The target is an acyl carrier protein from Streptomyces.

Target sequence: MSDTRAAAEEIVAGSWERHTGMPPAADSNFFADGGTSVGMIRLVQDIGDGLGVALEFADVYAVETYAELCGLIGAQRAATDSPGRTSLRGSA

Starting minibinder: STRRIKRLFRRALRRVERAKSAEEAAEIVRRFQEQVSREIAAARSPREARARDYVGRKPIAYLYYELRKKGLTVDEIDALRGPF

Here is the predicted structure of the unmutated complex.
């Protein structure tokens, strides 16, 4: 589970750097780091495609920092992985 | 000014929400982009220009999200983005 979160964060950090030119820090703001308006749309698309989860643009738009974005993604992934009951979860 | 950009954004958003087609919505967003560009160009210093550019980027991204809801693809938005 923690390894899966770290892998997800690598995908998100990679997409962030691709669209801003800078590696993110926890308090980084996408636009302050040099992200463009279209770059934000592509970031959301890359993250959805790379992680296989549906992100709502309104939720992503509301976050201000990289840490908040990662938190949103983590919550969305947790909802996808455990919609009901969890056992040993060898399939995850 | 940054205050003017925010005022123009609120007007653009209302018009996009009322637009009857993706084409109409895209034209409204293009006009807002031109207005932001004019505000940046009117800045009296590089610092003021950067502040105006920064303030304009988030509203423009929000309007792009609205265009996606109207059916535009990211590639179509990229084609109209200009400097944004």
């Amino acid at each position: 589970m923690s390894d899966t979160r770290a892998a997800a964060e690598e995908i998100v950090a990679g997409s962030w750097e691709r669209h801003t030119g800078m590696p993110p820090a926890a308090d980084s703001n996408f636009f302050a780091d040099g992200g463009t308006s279209v770059g934000m749309i592509r970031l959301v698309q890359d993250i959805g495609d790379g992680l296989g989860v549906a992100l709502e643009f309104a939720d992503v738009y509301a976050v201000e920092t990289y840490a908040e974005l990662c938190g949103l993604i983590g919550a969305q992934r947790a909802a996808t992985d455990s919609p009901g009951r969890t056992s040993l979860r060898g399939s995850a | 000014s940054t205050r003017r950009i925010k005022r123009l954004f609120r007007r653009a958003l209302r018009r996009v929400e009322r637009a009857k087609s993706a084409e109409e919505a895209a034209e409204i967003v293009r006009r807002f982009q031109e207005q932001v560009s004019r505000e940046i160009a009117a800045a009296r210093s590089p610092r003021e220009a950067r502040a105006r550019d920064y303030v304009g980027r988030k509203p423009i991204a929000y309007l792009y999200y609205e265009l996606r809801k109207k059916g535009l693809t990211v590639d179509e938005i990229d084609a109209l983005r200009g400097p944004f």

All structures and binding effects here are computed, and it would take experiments to confirm them.

## Candidate 1

We begin with K58W and R81S, which together leave predicted binding about the same. On binder helix 3, tryptophan keeps lysine's contacts with target F31 and Y61, trading a salt bridge to E64 for contact with M40. On helix 4, serine still meets target V38. The starting design remains our baseline.

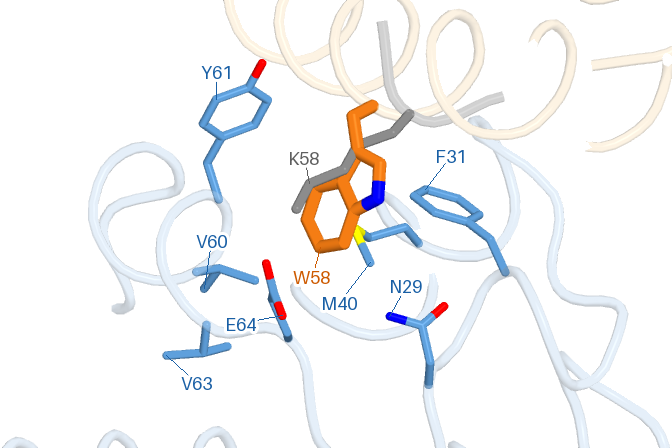
K58W is shown with the old side chain gray, the new one orange, and target residues, including F31, M40, Y61 and E64, blue. Each close-up shows one of several predicted models, with close polar atoms joined by dashes; the discussion ignores those that don't recur across predictions.

## Candidate 2

P59L is predicted to strengthen binding and joins the baseline. Both residues only graze target Y61, so contacts don't explain the gain. Proline lacks a backbone amide hydrogen, and replacing it may steady helix 3.

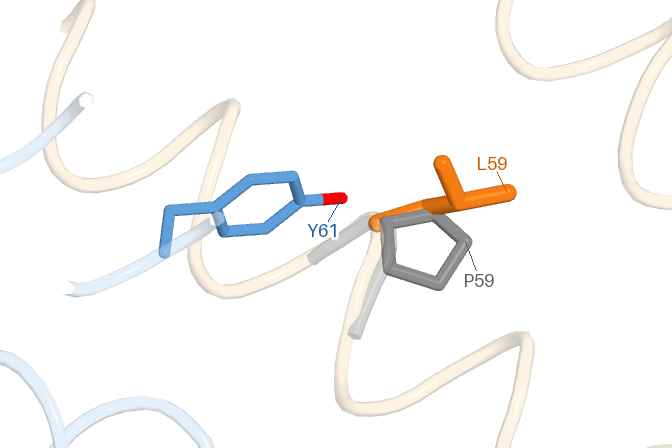
P59L appears beside target Y61.

## Candidate 3

E17R gives a better predicted binder, and we keep it. Neither residue at this helix 1 position makes lasting contact with the target. Elsewhere, binder D78 loses contact with target V38, but the reason for the improvement is unclear.

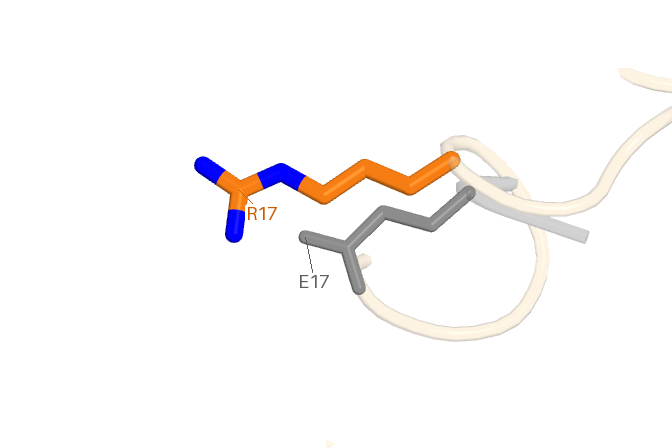
E17R is shown with no target residue near enough to draw.

## Candidate 4

Pairing Y65F with V74Q is predicted to weaken binding greatly. In the baseline, Y65 on helix 3 rests against target F57, and V74 on helix 4 against I41 and R42. The mutant cannot be placed reliably on the target, so we have no new contacts to compare. Both mutations are dropped.

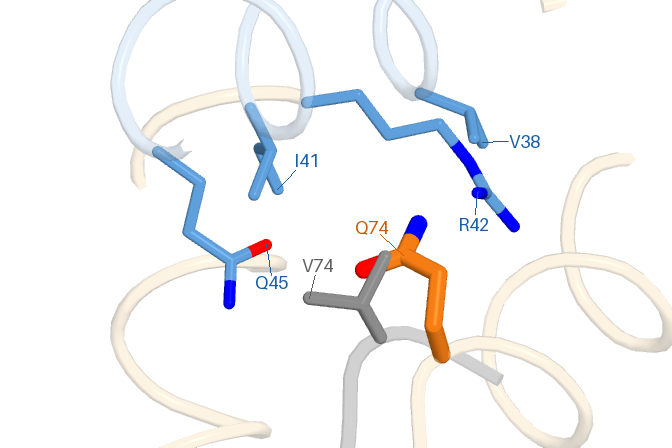
V74Q is shown with target V38, I41, R42 and Q45.

## Candidate 5

R81S on its own makes little difference to predicted binding. Serine touches target V38 as arginine does, while binder D78 gains contacts with V38 and R42. The long, charged side chain seems dispensable, though the baseline retains it.

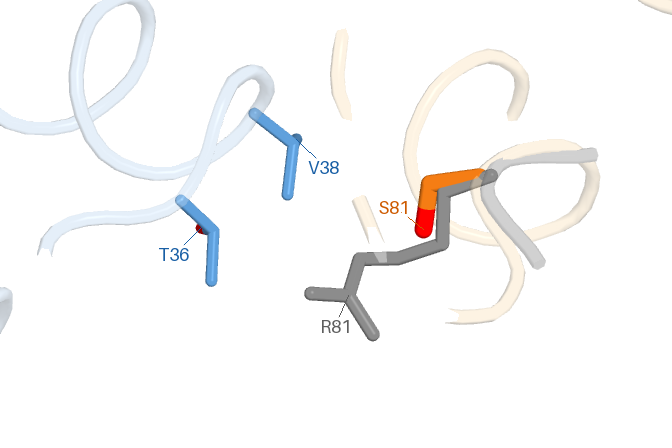
R81S appears near target T36 and V38.

## Candidate 6

With R57S, we get a poorer predicted binder. From helix 3, the baseline arginine hydrogen-bonds to the backbone of target F31 and G35. Serine still touches F31 and keeps a backbone hydrogen bond to S37, but loses the other two bonds, probably for lack of reach. Arginine stays.

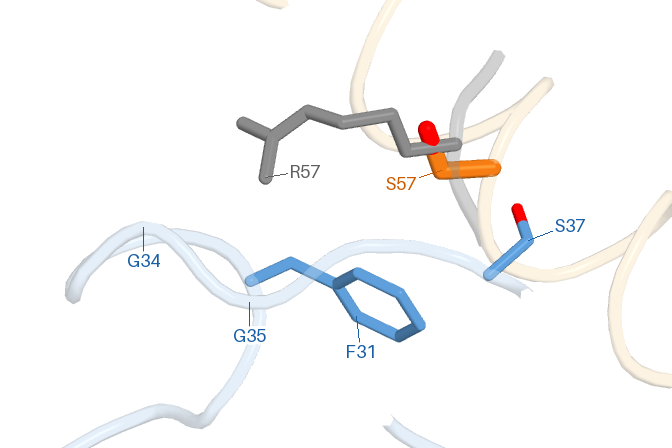
R57S is shown with target F31, G34, G35 and S37.

## Candidate 7

D78Y, on helix 4, is predicted to weaken binding and is set aside. Aspartate forms a salt bridge with target R42, whereas tyrosine leans on V38. The charge pair appears to be worth more here than a nonpolar contact.

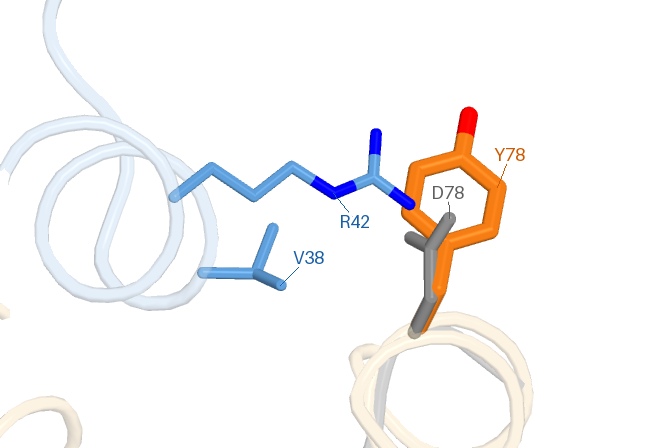
D78Y appears beside target V38 and R42.

## Candidate 8

I28V leaves predicted binding essentially unchanged. It removes a methyl group from helix 2, at a position with no persistent target contact before or after. We keep isoleucine.

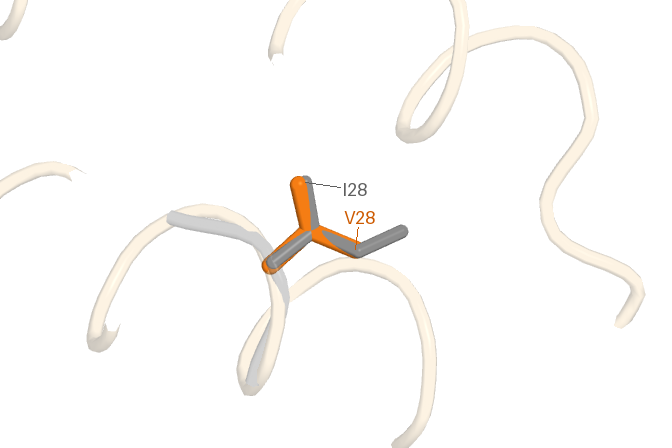
I28V is shown without target residues, none being close enough.

## Candidate 9

A61S yields a poorer predicted binder, so alanine stays. This helix 3 alanine nestles against target F31 and S37. Serine keeps S37 but exchanges F31 for M40, and binder K58 loses its backbone hydrogen bond to target Y61. A hydroxyl may be unwelcome beside the F31 ring.

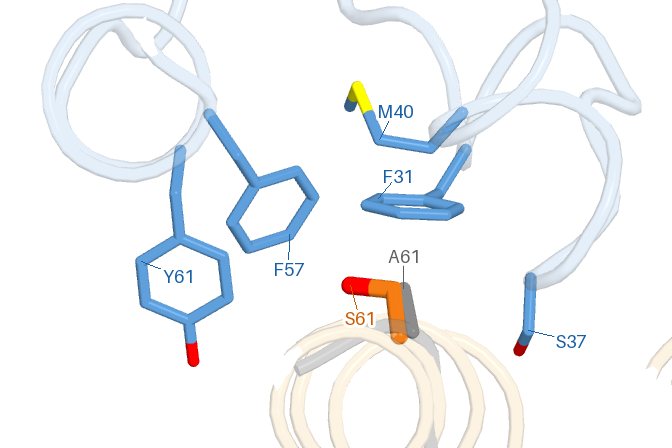
A61S is shown among target F31, S37, M40, F57 and Y61.

## Candidate 10

Together, Y62V and Y64W on helix 3 are predicted to weaken binding sharply, and neither is kept. Valine still meets target Y61. Binder Y64 spans target S37, V38 and I41, but tryptophan retains only V38, and hydrogen bonds from binder Y54, R57 and K58 are lost. The bulkier ring may fit badly, although we cannot separate the two mutations.

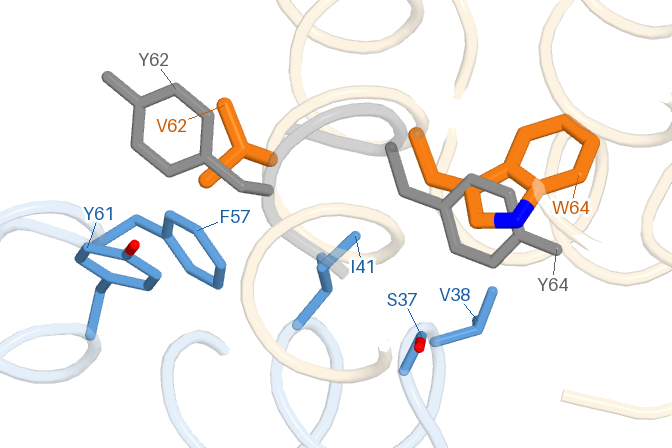
Y64W and Y62V appear with target S37, V38, I41, F57 and Y61.

## Candidate 11

Y65V makes a much poorer predicted binder and is discarded. Valine still touches target F57, but binder R57 loses its hydrogen bonds to target F31 and G35, as does binder K58 to target Y61. A short, beta-branched residue in place of the ring may change how helix 3 sits.

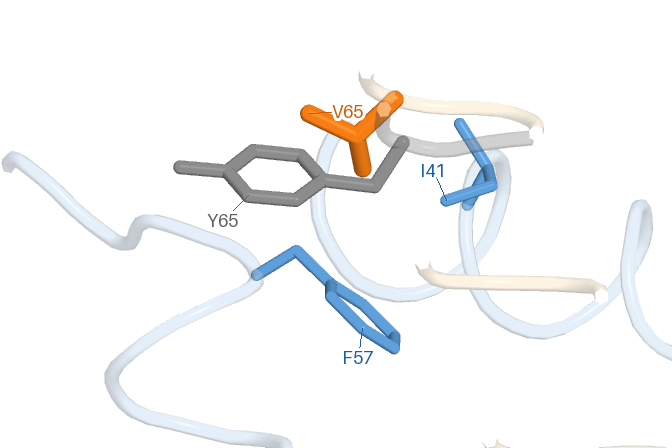
Y65V is shown near target I41 and F57.

## Candidate 12

V74T is predicted to weaken binding, so we keep valine. Threonine stays against target R42 and gains a hydrogen bond to Q45, but gives up I41. Binder R57 and K58 also lose hydrogen bonds. Since valine and threonine are similar in size, nonpolar contact with I41 is plausibly what matters.

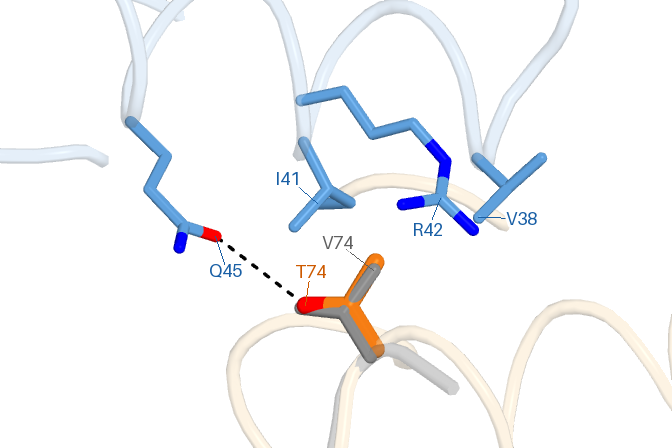
V74T appears with target V38, I41, R42 and Q45.

## Candidate 13

Combining K58N and Y64A produces a far poorer predicted binder, and the baseline stands. The original side chains cover target F31 and Y61, and S37, V38 and I41, respectively. With both shortened, no dependable bound arrangement emerges. Lost packing is a likely cause, but we cannot apportion it.

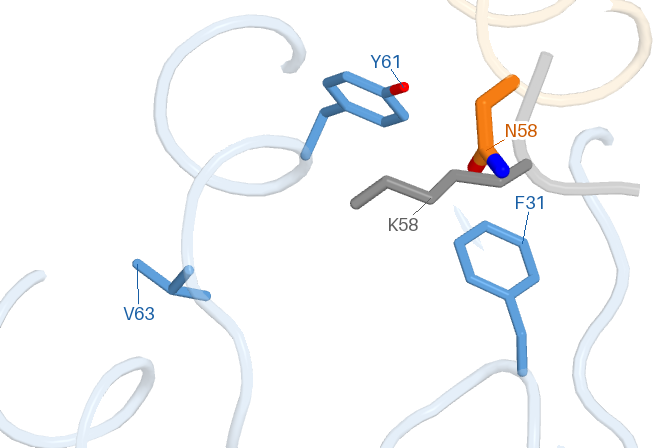
K58N is shown with target F31, Y61 and V63.

## Candidate 14

R57F with I60Q is predicted to weaken binding, and we take neither. Phenylalanine touches target F31 but cannot make arginine's side-chain hydrogen bonds. One helical turn along, glutamine keeps isoleucine's contact with target S37 and adds a hydrogen bond, while binder F84 loses its own bond to S37. The result echoes R57S, though glutamine may contribute.

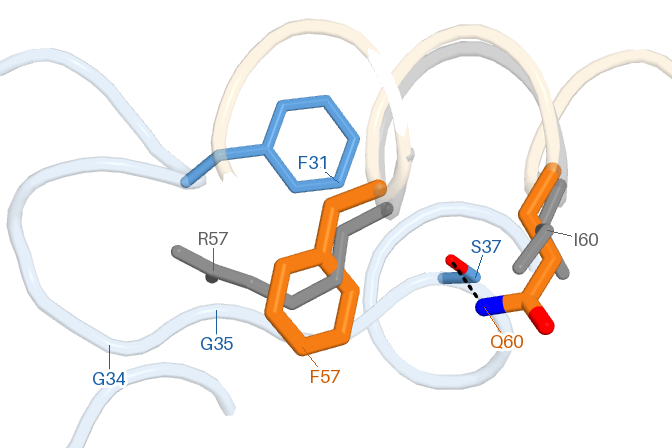
R57F and I60Q appear beside target F31, G34, G35 and S37.

## Candidate 15

For I77Y, the prediction is much weaker binding, so isoleucine remains. It only brushes target V38 from helix 4, while tyrosine presses against it, and binder R57 loses its hydrogen bond to target F31. Perhaps the ring crowds the interface, but these contacts hardly explain so large a loss.

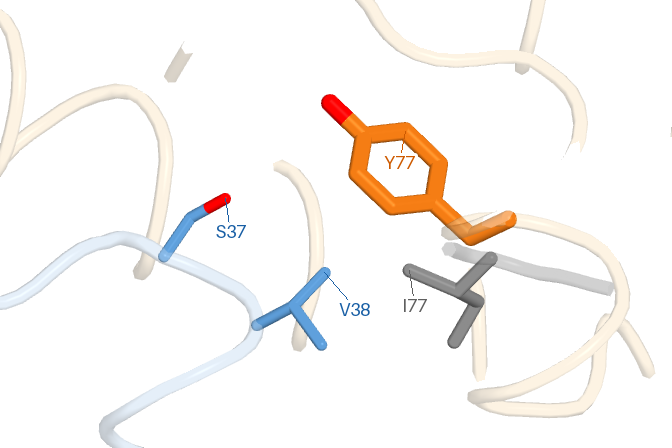
I77Y is shown near target S37 and V38.

## Candidate 16

Y65F alone is a poorer predicted binder and is not adopted. Phenylalanine keeps target F57 and adds I41 and V44, while binder K58 loses its backbone hydrogen bond to target Y61. The tyrosine hydroxyl has no evident bonding partner, so its advantage is unexplained. The larger loss in candidate 4 suggests that V74Q does harm of its own.

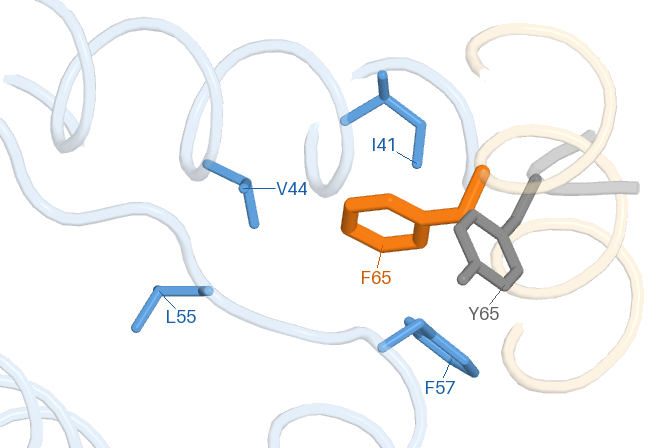
Y65F appears among target I41, V44, L55 and F57.

## Candidate 17

E39Q and Y62W together are predicted to strengthen binding, and both enter the baseline. Position 39, on helix 2, has no sustained target contact either way. At position 62, tyrosine meets only target Y61, whereas tryptophan also reaches F57 and A58. Its broader ring is the likelier source of the gain, though neither mutation is tested alone.

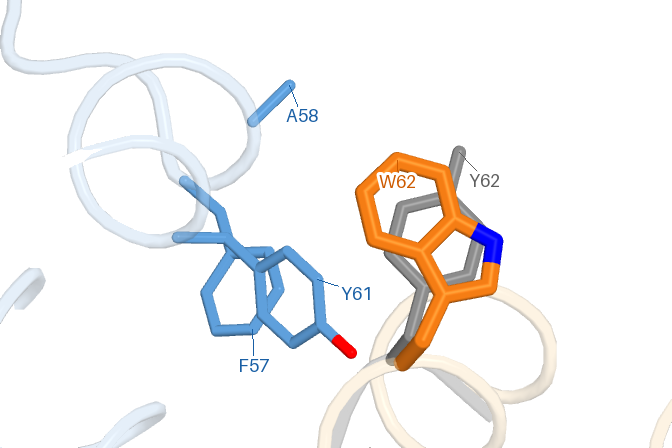
Y62W is shown with target F57, A58 and Y61.

## Candidate 18

I77V has no appreciable effect on predicted binding, and the baseline holds. Both side chains merely skim target V38. Binder D78 gains contact with V38, while binder R81 loses it and F84 loses its backbone hydrogen bond there. Trimming this position seems easier to accommodate than enlarging it.

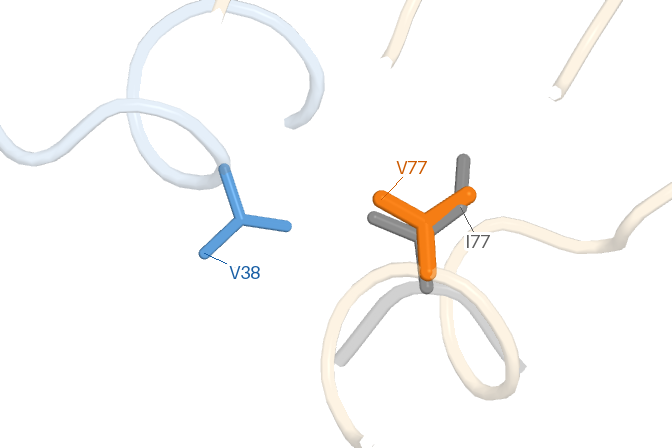
I77V appears beside target V38.

## What this target wants

The best design is candidate 17, carrying P59L, E17R, E39Q and Y62W. It is a far better predicted binder than the start, with a confidently modelled interface.

Final sequence: STRRIKRLFRRALRRVRRAKSAEEAAEIVRRFQEQVSRQIAAARSPREARARDYVGRKLIAWLYYELRKKGLTVDEIDALRGPF

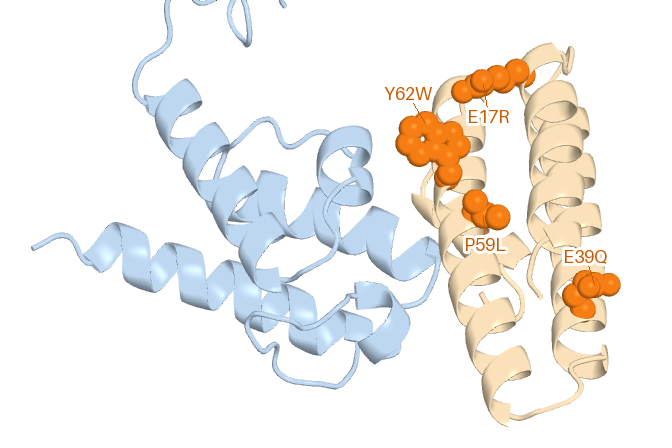
The whole final complex is shown with the target pale blue, the binder pale orange, and side chains that differ from the start as orange spheres.

The predictions favor an interface carried by binder helices 3 and 4. On helix 3, they prefer arginine at 57 to hydrogen-bond with the backbone of target F31 and G35, and a small, nonpolar alanine at 61. Aromatic rings cover the neighboring surface: tryptophan at 62 against target F57, A58 and Y61, tyrosine at 64 across S37, V38 and I41, and tyrosine at 65 against F57. The evidence for 62 and 64 comes only from paired mutations. Binder Y54, K58 and I60 add packing, and leucine is preferred to proline at 59.

On helix 4, the predictions favor nonpolar valine at 74 against target I41, and aspartate at 78, which joins binder D75 in pairing with target R42. Position 77 suits a modest aliphatic residue, while 81 tolerates serine. Beyond the helix, binder F84 forms backbone hydrogen bonds with target S37 and V38. Away from the interface, arginine is favored at binder position 17, for no clear reason.

The changes to avoid, by these predictions, are replacing binder R57 or Y65, putting polar side chains at 61 or 74, and introducing a bulky ring at 77 or 78. Several poorer candidates gain new contacts while losing hydrogen bonds along helix 3, so judge each mutation by what happens across the whole interface.